Biochemist: The site on this bacterial host attachment protein mixes greasy side chains with charged ones, across a helix and its neighboring loops. How does an antibody Fv cover the nonpolar surface while satisfying the polar groups?

The target sequence is MIWVVNSNSIVCRIHEFYKKGAKLTLVKELQHPENKLKSGDLTADRPGHYQSSHAARGSYSQPSDPKEIKIDNFYREIAKDLDQERCKQSYDELIIIAPPHLNGLLFQHLDKHVKDLVINNIKKDLVHLPDHELIQFLATHAQFHTEI

The starting heavy (HC) and light (LC) variable domains are VH: QVQLVQSGAEVKKPGSSVKVSCKASGGTFNLGMISWVRQAPGQGLEWMGWIIPNFDTPNYAQKFQGRVIITADESSNTAYMELNSLKSEDTAVYYCAKTGWSEDEEDDSVTAVGLDIWGQGTMVTVSS VL: DIVLTQTPLSLPVSLGDQASISCRSSQSLLLSDGNTYLHWYLQKPGQSPKLLIYKASNRFSGVPDRFSGSGSGTDFTLKISRVEAEDLGVYFCSQEVGLETWTFGAGTKLELK

Computed backbone of the complex, before any changes:
């Protein structure tokens, strides 16, 4: 079973993908409610610039912006879910779709055994594509190997 | 830039079959989604079907169901359209065309734009 | 299948005229994703069709701004603000809704009076 993990800073949609018949079936959707609010509404005071001084300043491995911390936590949750579902054998192969910086964040949190199942890593924001356009995109830009 | 190059013109007898090829070249790794469209002399465009070669998934217009076979060979980046039991009314130019994409470089998003790349067309003449 | 009805079938013009071409769909082409899956193509004599307008109103790359598309739901219009000689040919609307059967209108021939 192929799972397509299609995410940005606001939402993660996970689909089962059936190559034969070219079908996507939504399995789950994870939303990050605070990402729907403007920064000013939640973290009005000084996001990022003075809090980065409290964390090891020369490092980007520890986000200090409250909004960035919440996005990091969202992606930890996604990574944890993918590992739990791997253990349940819900999928055999993964296609990861996320914008470049969030893609890197996800891979920092992924278990090694989950990473080994990734067959495509697409660094785009495709969350707004309807299923039929997402299928067409995968047809054009994804590689589907044949097992030997 | 991606180009679609089709096989040459053919003259066929009624009751026979024709197989038109469509080879993609220039910068694409996958054919993506390929449509076949025909145009009889002096007539409009008629969609025949599409294929997603990477998924081996064809879809046919009802008018051609049972007579058309659309296939592809990903290793050669070539799609094929075979039309069986030819009649004089099948005399037409046959086109292949590829679905295109537009990218927004600021947010790394994309959208489909319709059939942006067309082959040069293949004239098929069915006469006794 | 979704039927597309184009009017007129023939549109005689003089160079510099404004031209307007209609396409009507037998059912709405607006999907729940907010997109309208109607496209416009131009076929010049002896050439393959070329994409002009996608998703009702978006000009494809390299298409002059004298071309505009409008409409929603079932009624669509392609306008040419000032017809030039290179605009002559046959205009087709198409619906490309989903991974389903796609259709073309019968075409509108833009020709000199």
């Amino acid at each position: 079973m192929i799972w397509v993990v299609n995410s940005n800073s606001i939402v993660c949609r996970i689909h089962e993908f059936y190559k034969k018949g070219a079908k996507l079936t939504l399995v789950k959707e994870l939303q990050h409610p605070e990402n729907k609010l403007k920064s000013g509404d939640l973290t009005a005071d000084r996001p990022g610039h003075y809090q980065s001084s409290h964390a090891a300043r020369g490092s980007y491995s520890q986000p200090s912006d409250p909004k960035e911390i919440k996005i990091d936590n969202f992606y930890r949750e996604i990574a944890k879910d993918l590992d739990q579902e791997r253990c349940k054998q819900s999928y055999d192969e993964l296609i990861i779709i996320a914008p470049p910086h969030l893609n890197g964040l996800l891979f920092q949190h992924l278990d090694k055994h989950v990473k080994d199942l990734v067959i495509n890593n697409i660094k785009k924001d495709l969350v707004h594509l309807p299923d039929h356009e997402l299928i067409q995109f995968l047809a054009t830009h994804a590689q589907f190997h044949t097992e030997i | 830039q991606v180009q679609l190059v089709q096989s040459g013109a053919e003259v066929k007898k009624p009751g026979s079959s024709v197989k038109v090829s469509c080879k993609a070249s220039g910068g694409t790794f996958n054919l993506g989604m390929i449509s076949w469209v025909r145009q009889a002399p002096g007539q409009g465009l008629e969609w025949m079907g599409w294929i997603i070669p990477n998924f081996d998934t064809p879809n046919y217009a009802q008018k051609f169901q049972g007579r058309v076979i659309i296939t592809a060979d990903e290793s050669s980046n070539t799609a094929y359209m075979e039309l069986n039991s030819l009649k004089s009314e099948d005399t037409a130019v046959y086109y292949c065309a590829k679905t295109g994409w537009s990218e927004d470089e600021e947010d790394d998003s994309v959208t489909a734009v319709g059939l942006d790349i067309w082959g040069q067309g293949t004239m098929v003449t069915v006469s006794s | 299948d979704i039927v597309l009805t184009q009017t007129p079938l023939s549109l005689p013009v003089s160079l510099g005229d404004q031209a307007s071409i209609s396409c009507r769909s037998s059912q709405s082409l607006l999907l729940s994703d907010g997109n309208t899956y109607l496209h416009w193509y131009l076929q010049k004599p002896g050439q393959s069709p070329k994409l002009l307008i996608y998703k009702a109103s978006n000009r494809f790359s390299g298409v002059p701004d004298r071309f505009s598309g409008s409409g929603s739901g079932t009624d669509f219009t392609l306008k040419i603000s000032r017809v030039e000689a290179e605009d002559l040919g046959v205009y087709f609307c198409s619906q490309e809704v989903g991974l389903e059967t796609w259709t073309f209108g019968a075409g509108t021939k833009l020709e000199l009076k």

Structural biologist: All structures and binding outcomes here are computed predictions, with nothing measured. Numbering runs sequentially along each chain, and residues without an HC or LC label belong to the target.

Biochemist: What happens in the first round, with HC N30I + HC G32Y + HC A112Y?

Structural biologist: It is inferior to the start by the score. In CDR-H1, HC Asn30 hydrogen-bonds to the backbone of Thr140 and Ala142, which isoleucine's side chain cannot do. HC Tyr32 only grazes Thr140, and HC Tyr112 rests on Glu133 without the former backbone hydrogen bond. Lost polar contacts plausibly explain the drop.

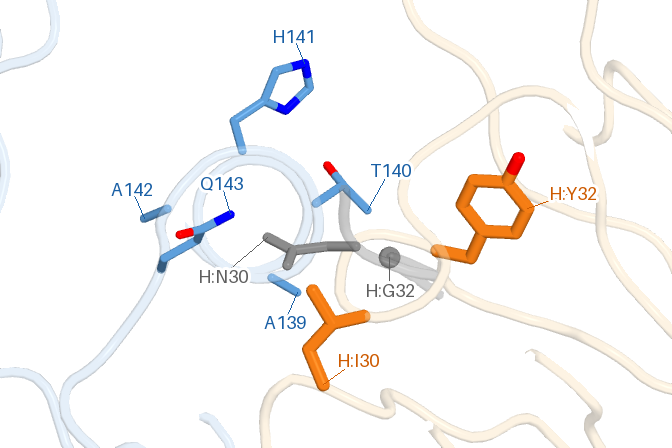
HC N30I and HC G32Y near Ala139 through Gln143, with old side chains gray, new ones orange and target residues blue. Dashes in these pictures mark polar contacts in a single prediction; the text follows the consensus of the predictions, so the two can differ.

Biochemist: And HC G32D + HC F55L + LC G98E?

Structural biologist: Far inferior, with no reliable binding mode predicted. In the start, HC Phe55 of CDR-H2 nestles among Phe17, Lys19, Ala22, Ile135, Leu138, Ala139 and Phe144. Leucine may underfill that largely hydrophobic pocket, but two acids also replace glycines at the interface edge, so the cause is unresolved.

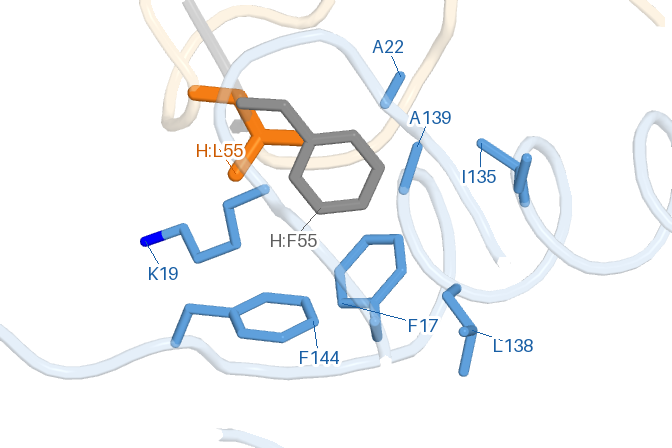
HC F55L laid onto the earlier pose, with Phe17, Leu138 and Phe144.

Biochemist: What about HC G32D + HC T111A + LC Y37K?

Structural biologist: This too is far inferior and cannot be placed with confidence. LC Tyr37 in CDR-L1 lies against His132 and Glu133, hydrogen-bonding to both, while the two HC positions make only glancing contact. Losing the ring may hurt, though HC G32D, shared with the previous round, is also suspect.

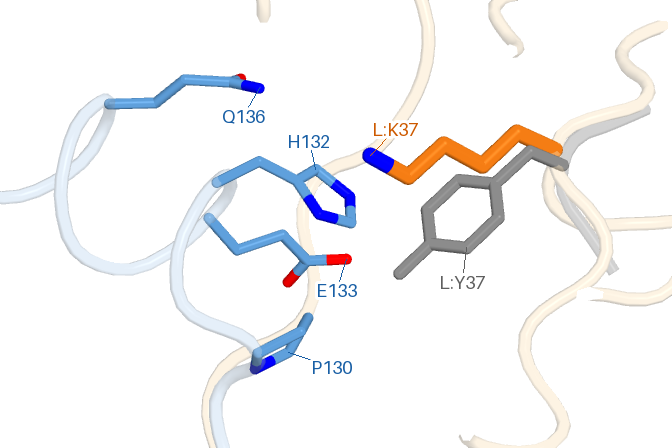
LC Y37K laid onto the earlier pose, with His132 and Glu133.

Biochemist: How does HC N54I + HC F55S fare?

Structural biologist: The score puts it far below the start. HC Ile54 touches Lys19 and Ala139 but gives up asparagine's hydrogen bond to the Ala142 backbone. HC Ser55 reaches only Gly21 and Ala22, probably leaving the pocket mostly empty.

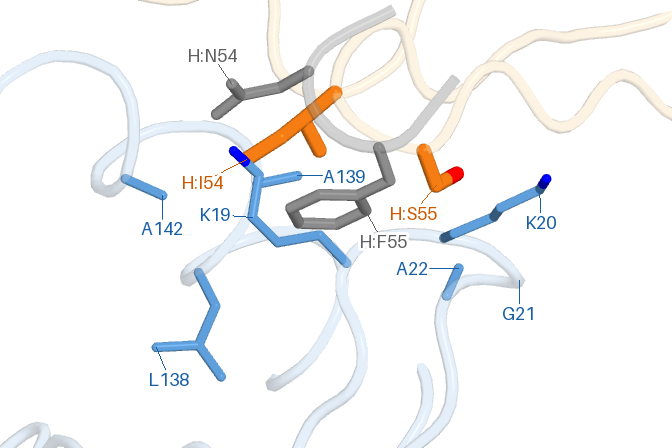
HC N54I and HC F55S near Lys19, Ala22, Ala139 and Ala142.

Biochemist: Next, HC F29M + LC N35P?

Structural biologist: It is about level with the start, which stays the best design so far. HC Phe29 only brushes Gln143, and methionine makes no consistent contact. LC Pro35 skims Glu133 much as asparagine does. These peripheral contacts seem to matter little.

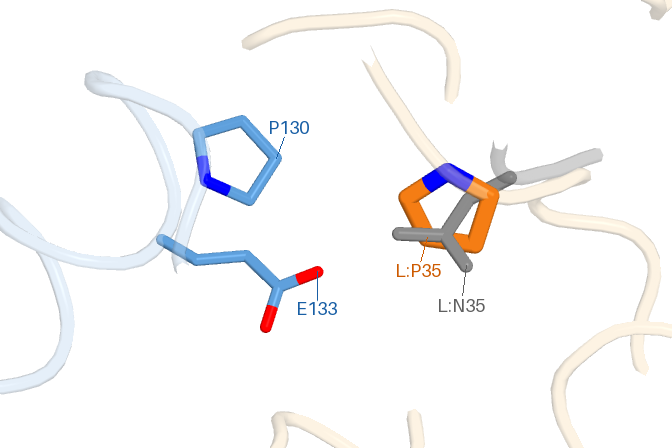
LC N35P beside Pro130 and Glu133.

Biochemist: And HC T111H + LC Y37V?

Structural biologist: The pair is inferior. HC His111 gains packing on His128, but LC Val37 hardly reaches Glu133 and loses both of tyrosine's hydrogen bonds. The short side chain probably costs more than the histidine adds.

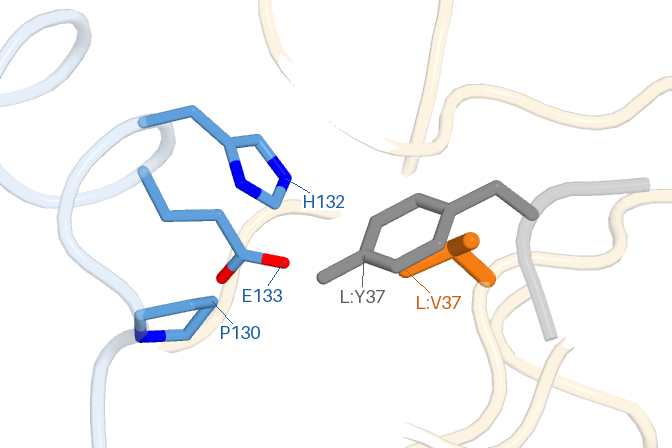
LC Y37V with Pro130, His132 and Glu133.

Biochemist: What comes of HC M33S + LC D33P + LC G98N?

Structural biologist: An inferior design by the score. HC Ser33 keeps methionine's contact with Gln136 and adds a hydrogen bond. LC Pro33 removes an acid near Glu133 but no longer touches Pro130, and LC Asn98 stays marginal. Hydrogen bonds from HC Ala112 and LC Tyr37 disappear, perhaps outweighing the gains.

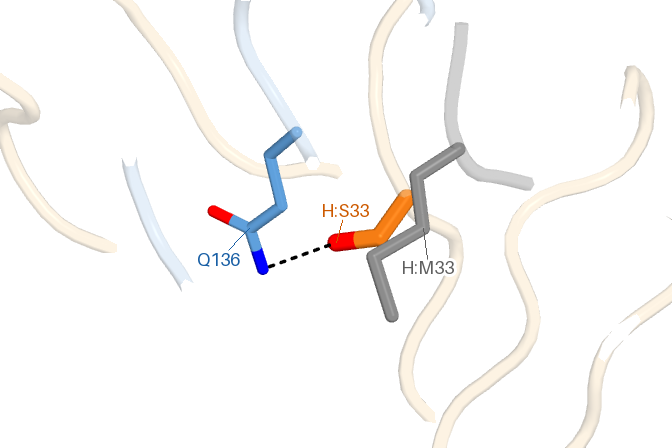
HC M33S beside Gln136.

Biochemist: What about HC D107R + HC D108N, in CDR-H3?

Structural biologist: It is superior and becomes the best design so far. HC Asn108 preserves aspartate's packing on Pro100 and its backbone pairing with Asp125, while HC Arg107 still only brushes Asp125. HC Ser109 gains a hydrogen bond to that residue's backbone. Making this acidic loop less negative beside a target carboxylate probably eases repulsion, though neither substitution is tested alone.

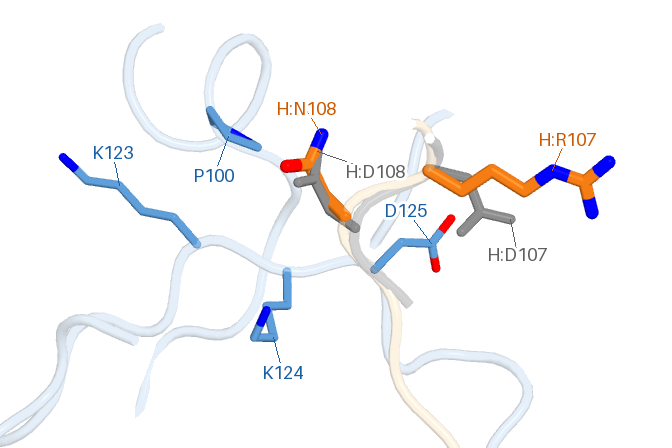
HC D107R and HC D108N near Pro100, Lys124 and Asp125.

Biochemist: Building on that, LC F60A + LC E96D + LC W102R?

Structural biologist: Superior again, so all three are kept. None of the original residues contacts the target consistently. Now the backbone of LC Asp96 in CDR-L3 hydrogen-bonds to His132, LC Arg102 grazes Gln136, and LC Ala60 remains apart. HC Thr57 gains a bond to the Lys19 backbone and HC Thr99 one to Gln136, though some other contacts go. The benefit may come from the loops settling differently.

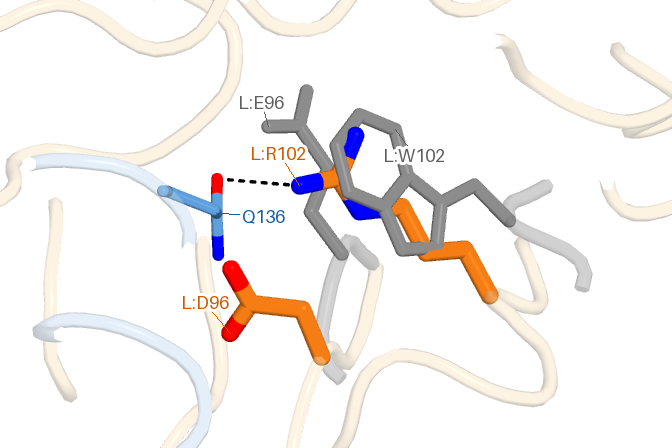
LC E96D and LC W102R, with Gln136.

Biochemist: Then HC T99A + HC N108G + LC G98Q?

Structural biologist: That is far inferior to the best design so far. HC Ala99 cannot make threonine's hydrogen bond to Gln136. HC Gly108 keeps the backbone pairing with Asp125 but loses Pro100, and LC Gln98 adds little. Trimming two CDR-H3 side chains may loosen the loop, since HC Trp101 also leaves Leu129 and Glu133.

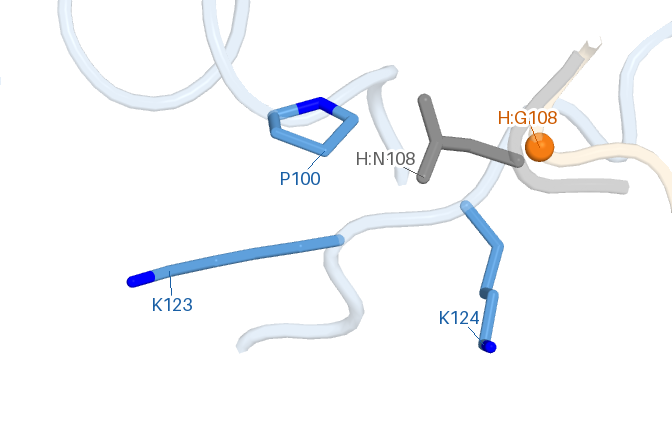
HC N108G near Pro100, Lys123 and Lys124.

Biochemist: How about HC A112L + LC L31F + LC Y37M?

Structural biologist: By the score, it is inferior. LC Phe31 packs more fully than leucine against Pro130 and His132, and HC Leu112 stays on Glu133. But LC Met37 only skims Glu133, where tyrosine covers all three, again suggesting that the ring matters. HC Asn54 also loses Ala142 and Phe144.

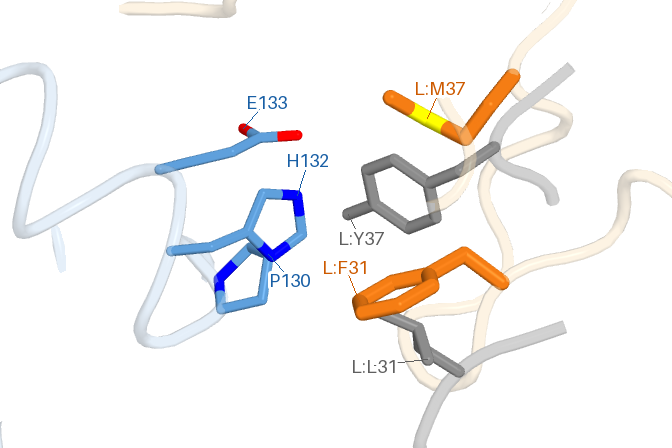
LC L31F and LC Y37M with Pro130, His132 and Glu133.

Biochemist: And HC F55Y + HC N108G + HC S109F?

Structural biologist: Also inferior. HC Tyr55 keeps most pocket contacts and hydrogen-bonds to the backbone of Ile135 and Ala139, but HC Asn54 lets go of Ala142 and Phe144. HC Gly108 again loses Pro100, and HC Phe109 trades serine's hydrogen bonds with Asp125 and His128 for packing. The tyrosine cannot be judged separately.

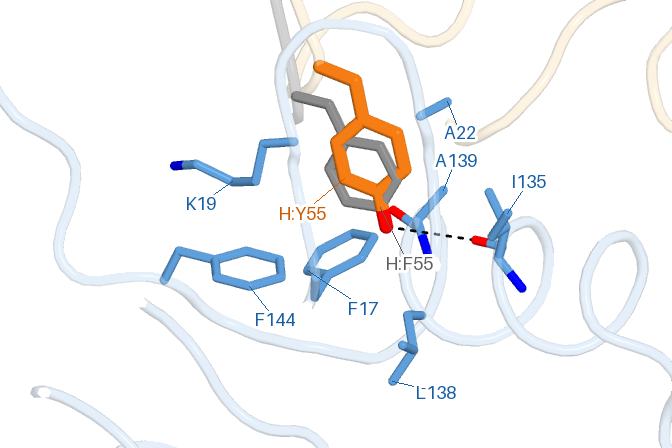
HC F55Y among Phe17, Ile135, Ala139 and Phe144.

Biochemist: What does HC N30S + HC W50F + HC T99I do?

Structural biologist: It comes out far inferior, in a different pose. HC Ser30 loses asparagine's bonds to Thr140 and Ala142, and HC Ile99 loses the one to Gln136. HC Phe50 meets Thr140, whereas tryptophan brushes Ala22. The missing hydrogen bonds may help hold the original orientation.

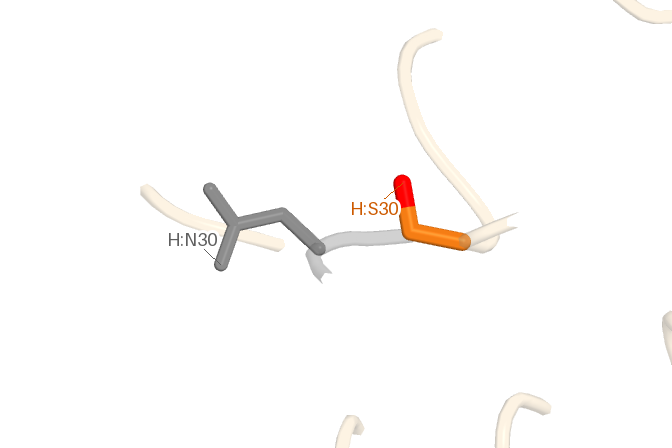
HC N30S, with the old binder laid onto the new pose and no target residue near enough to draw.

Biochemist: Next is HC F55I + HC A112N + LC L99Y.

Structural biologist: The score rates it far inferior. HC Ile55 retains only Ala22 from the pocket. LC Tyr99 touches only His132, whereas leucine also covers Ile135 and Gln136. HC Asn112 adds a hydrogen bond to Gln136, apparently too little to offset the lost packing.

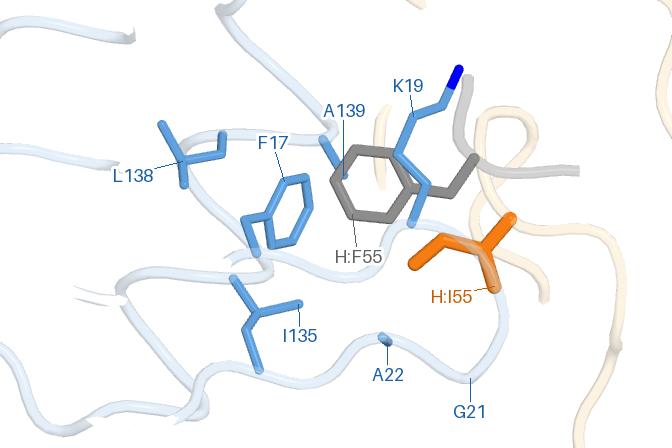
HC F55I with Phe17, Ala22 and Leu138.

Biochemist: And HC F29I + LC L99Y?

Structural biologist: This pair is inferior. LC Tyr99 again loses Ile135 and Gln136, suggesting that leucine fits this helix face better. HC Ile29 also withdraws from Gln143, on which phenylalanine now packs, so both may contribute.

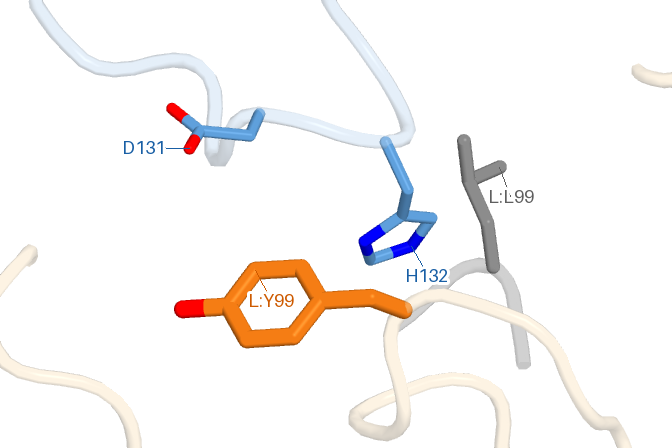
LC L99Y near Asp131 and His132, with the old binder laid onto the new pose.

Biochemist: What about HC W101F + LC K55R?

Structural biologist: Far inferior, and the pose shifts. HC Trp101 spans Leu129, Glu133, Gln136 and Phe137, whereas the smaller phenylalanine ends up against His132, Ile135 and Gln136. LC Arg55 in CDR-L2 keeps lysine's charge but loses its salt bridge to Glu133. Shape and reach probably matter even in conservative substitutions.

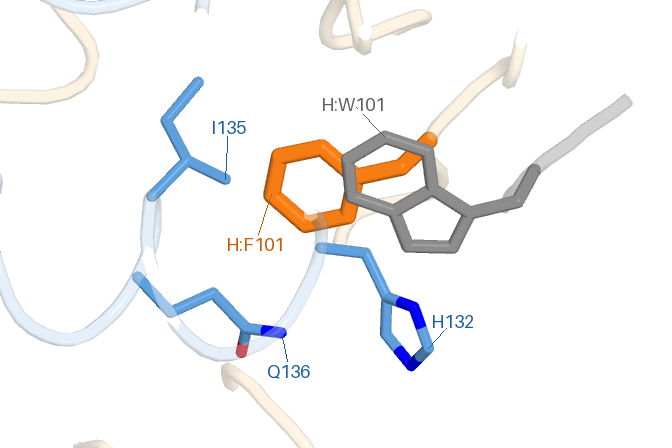
HC W101F near His132, Ile135 and Gln136, with the old binder laid onto the new pose.

Biochemist: And HC P58A + LC T36S?

Structural biologist: It is superior by the score, and both are kept. Neither position touches the target consistently, before or after. HC Asn54 gains a hydrogen bond to the Ala139 backbone, perhaps because removing proline relaxes CDR-H2, but the contacts offer no firm explanation.

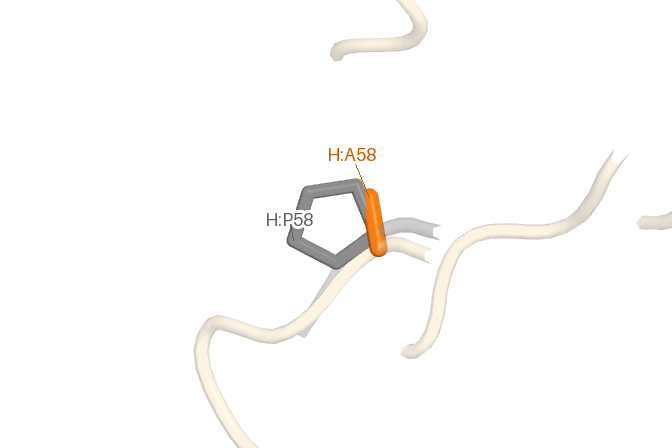
HC P58A, with no target residue near enough to draw.

Biochemist: Which design is best overall?

Structural biologist: That one, carrying HC P58A + HC D107R + HC D108N + LC T36S + LC F60A + LC E96D + LC W102R. It is far superior to the start by the score, with a confidently predicted interface.

Its sequence is VH: QVQLVQSGAEVKKPGSSVKVSCKASGGTFNLGMISWVRQAPGQGLEWMGWIIPNFDTANYAQKFQGRVIITADESSNTAYMELNSLKSEDTAVYYCAKTGWSEDEERNSVTAVGLDIWGQGTMVTVSS VL: DIVLTQTPLSLPVSLGDQASISCRSSQSLLLSDGNSYLHWYLQKPGQSPKLLIYKASNRASGVPDRFSGSGSGTDFTLKISRVEAEDLGVYFCSQDVGLETRTFGAGTKLELK

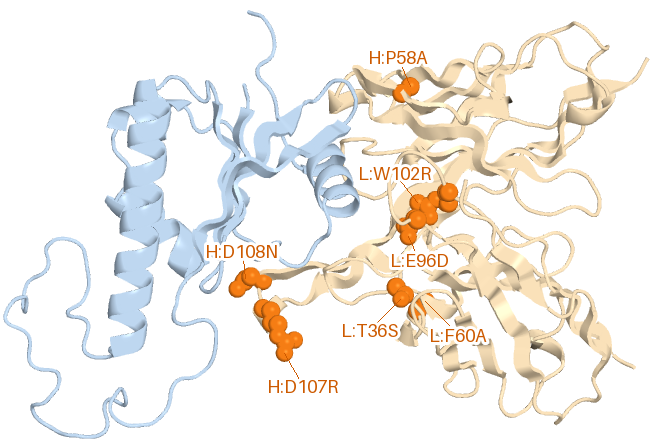
The whole final complex, with the target pale blue, the binder pale orange and side chains differing from the start as orange spheres.

Biochemist: So what does this target want from a binder?

Structural biologist: The predictions favor phenylalanine at HC 55 in the pocket by Phe17 and Phe144, tryptophan at HC 101 against Phe137, tyrosine at LC 37 over Pro130, His132 and Glu133, and leucine at LC 99 on Ile135. Around these, they favor asparagines at HC 30 and HC 54 bonding to target backbone, threonine at HC 99 for Gln136, and lysine at LC 55 for Glu133. Near Asp125, they prefer a less acidic CDR-H3 that keeps a side chain on Pro100 and serine at HC 109.

Since substitutions always come in groups, individual roles remain inferences. Still, the predictions argue against shrinking the aromatic anchors, replacing hydrogen-bonding side chains with greasy ones, or putting aspartate at HC 32. They favor keeping the core and adjusting the charge and loops around it.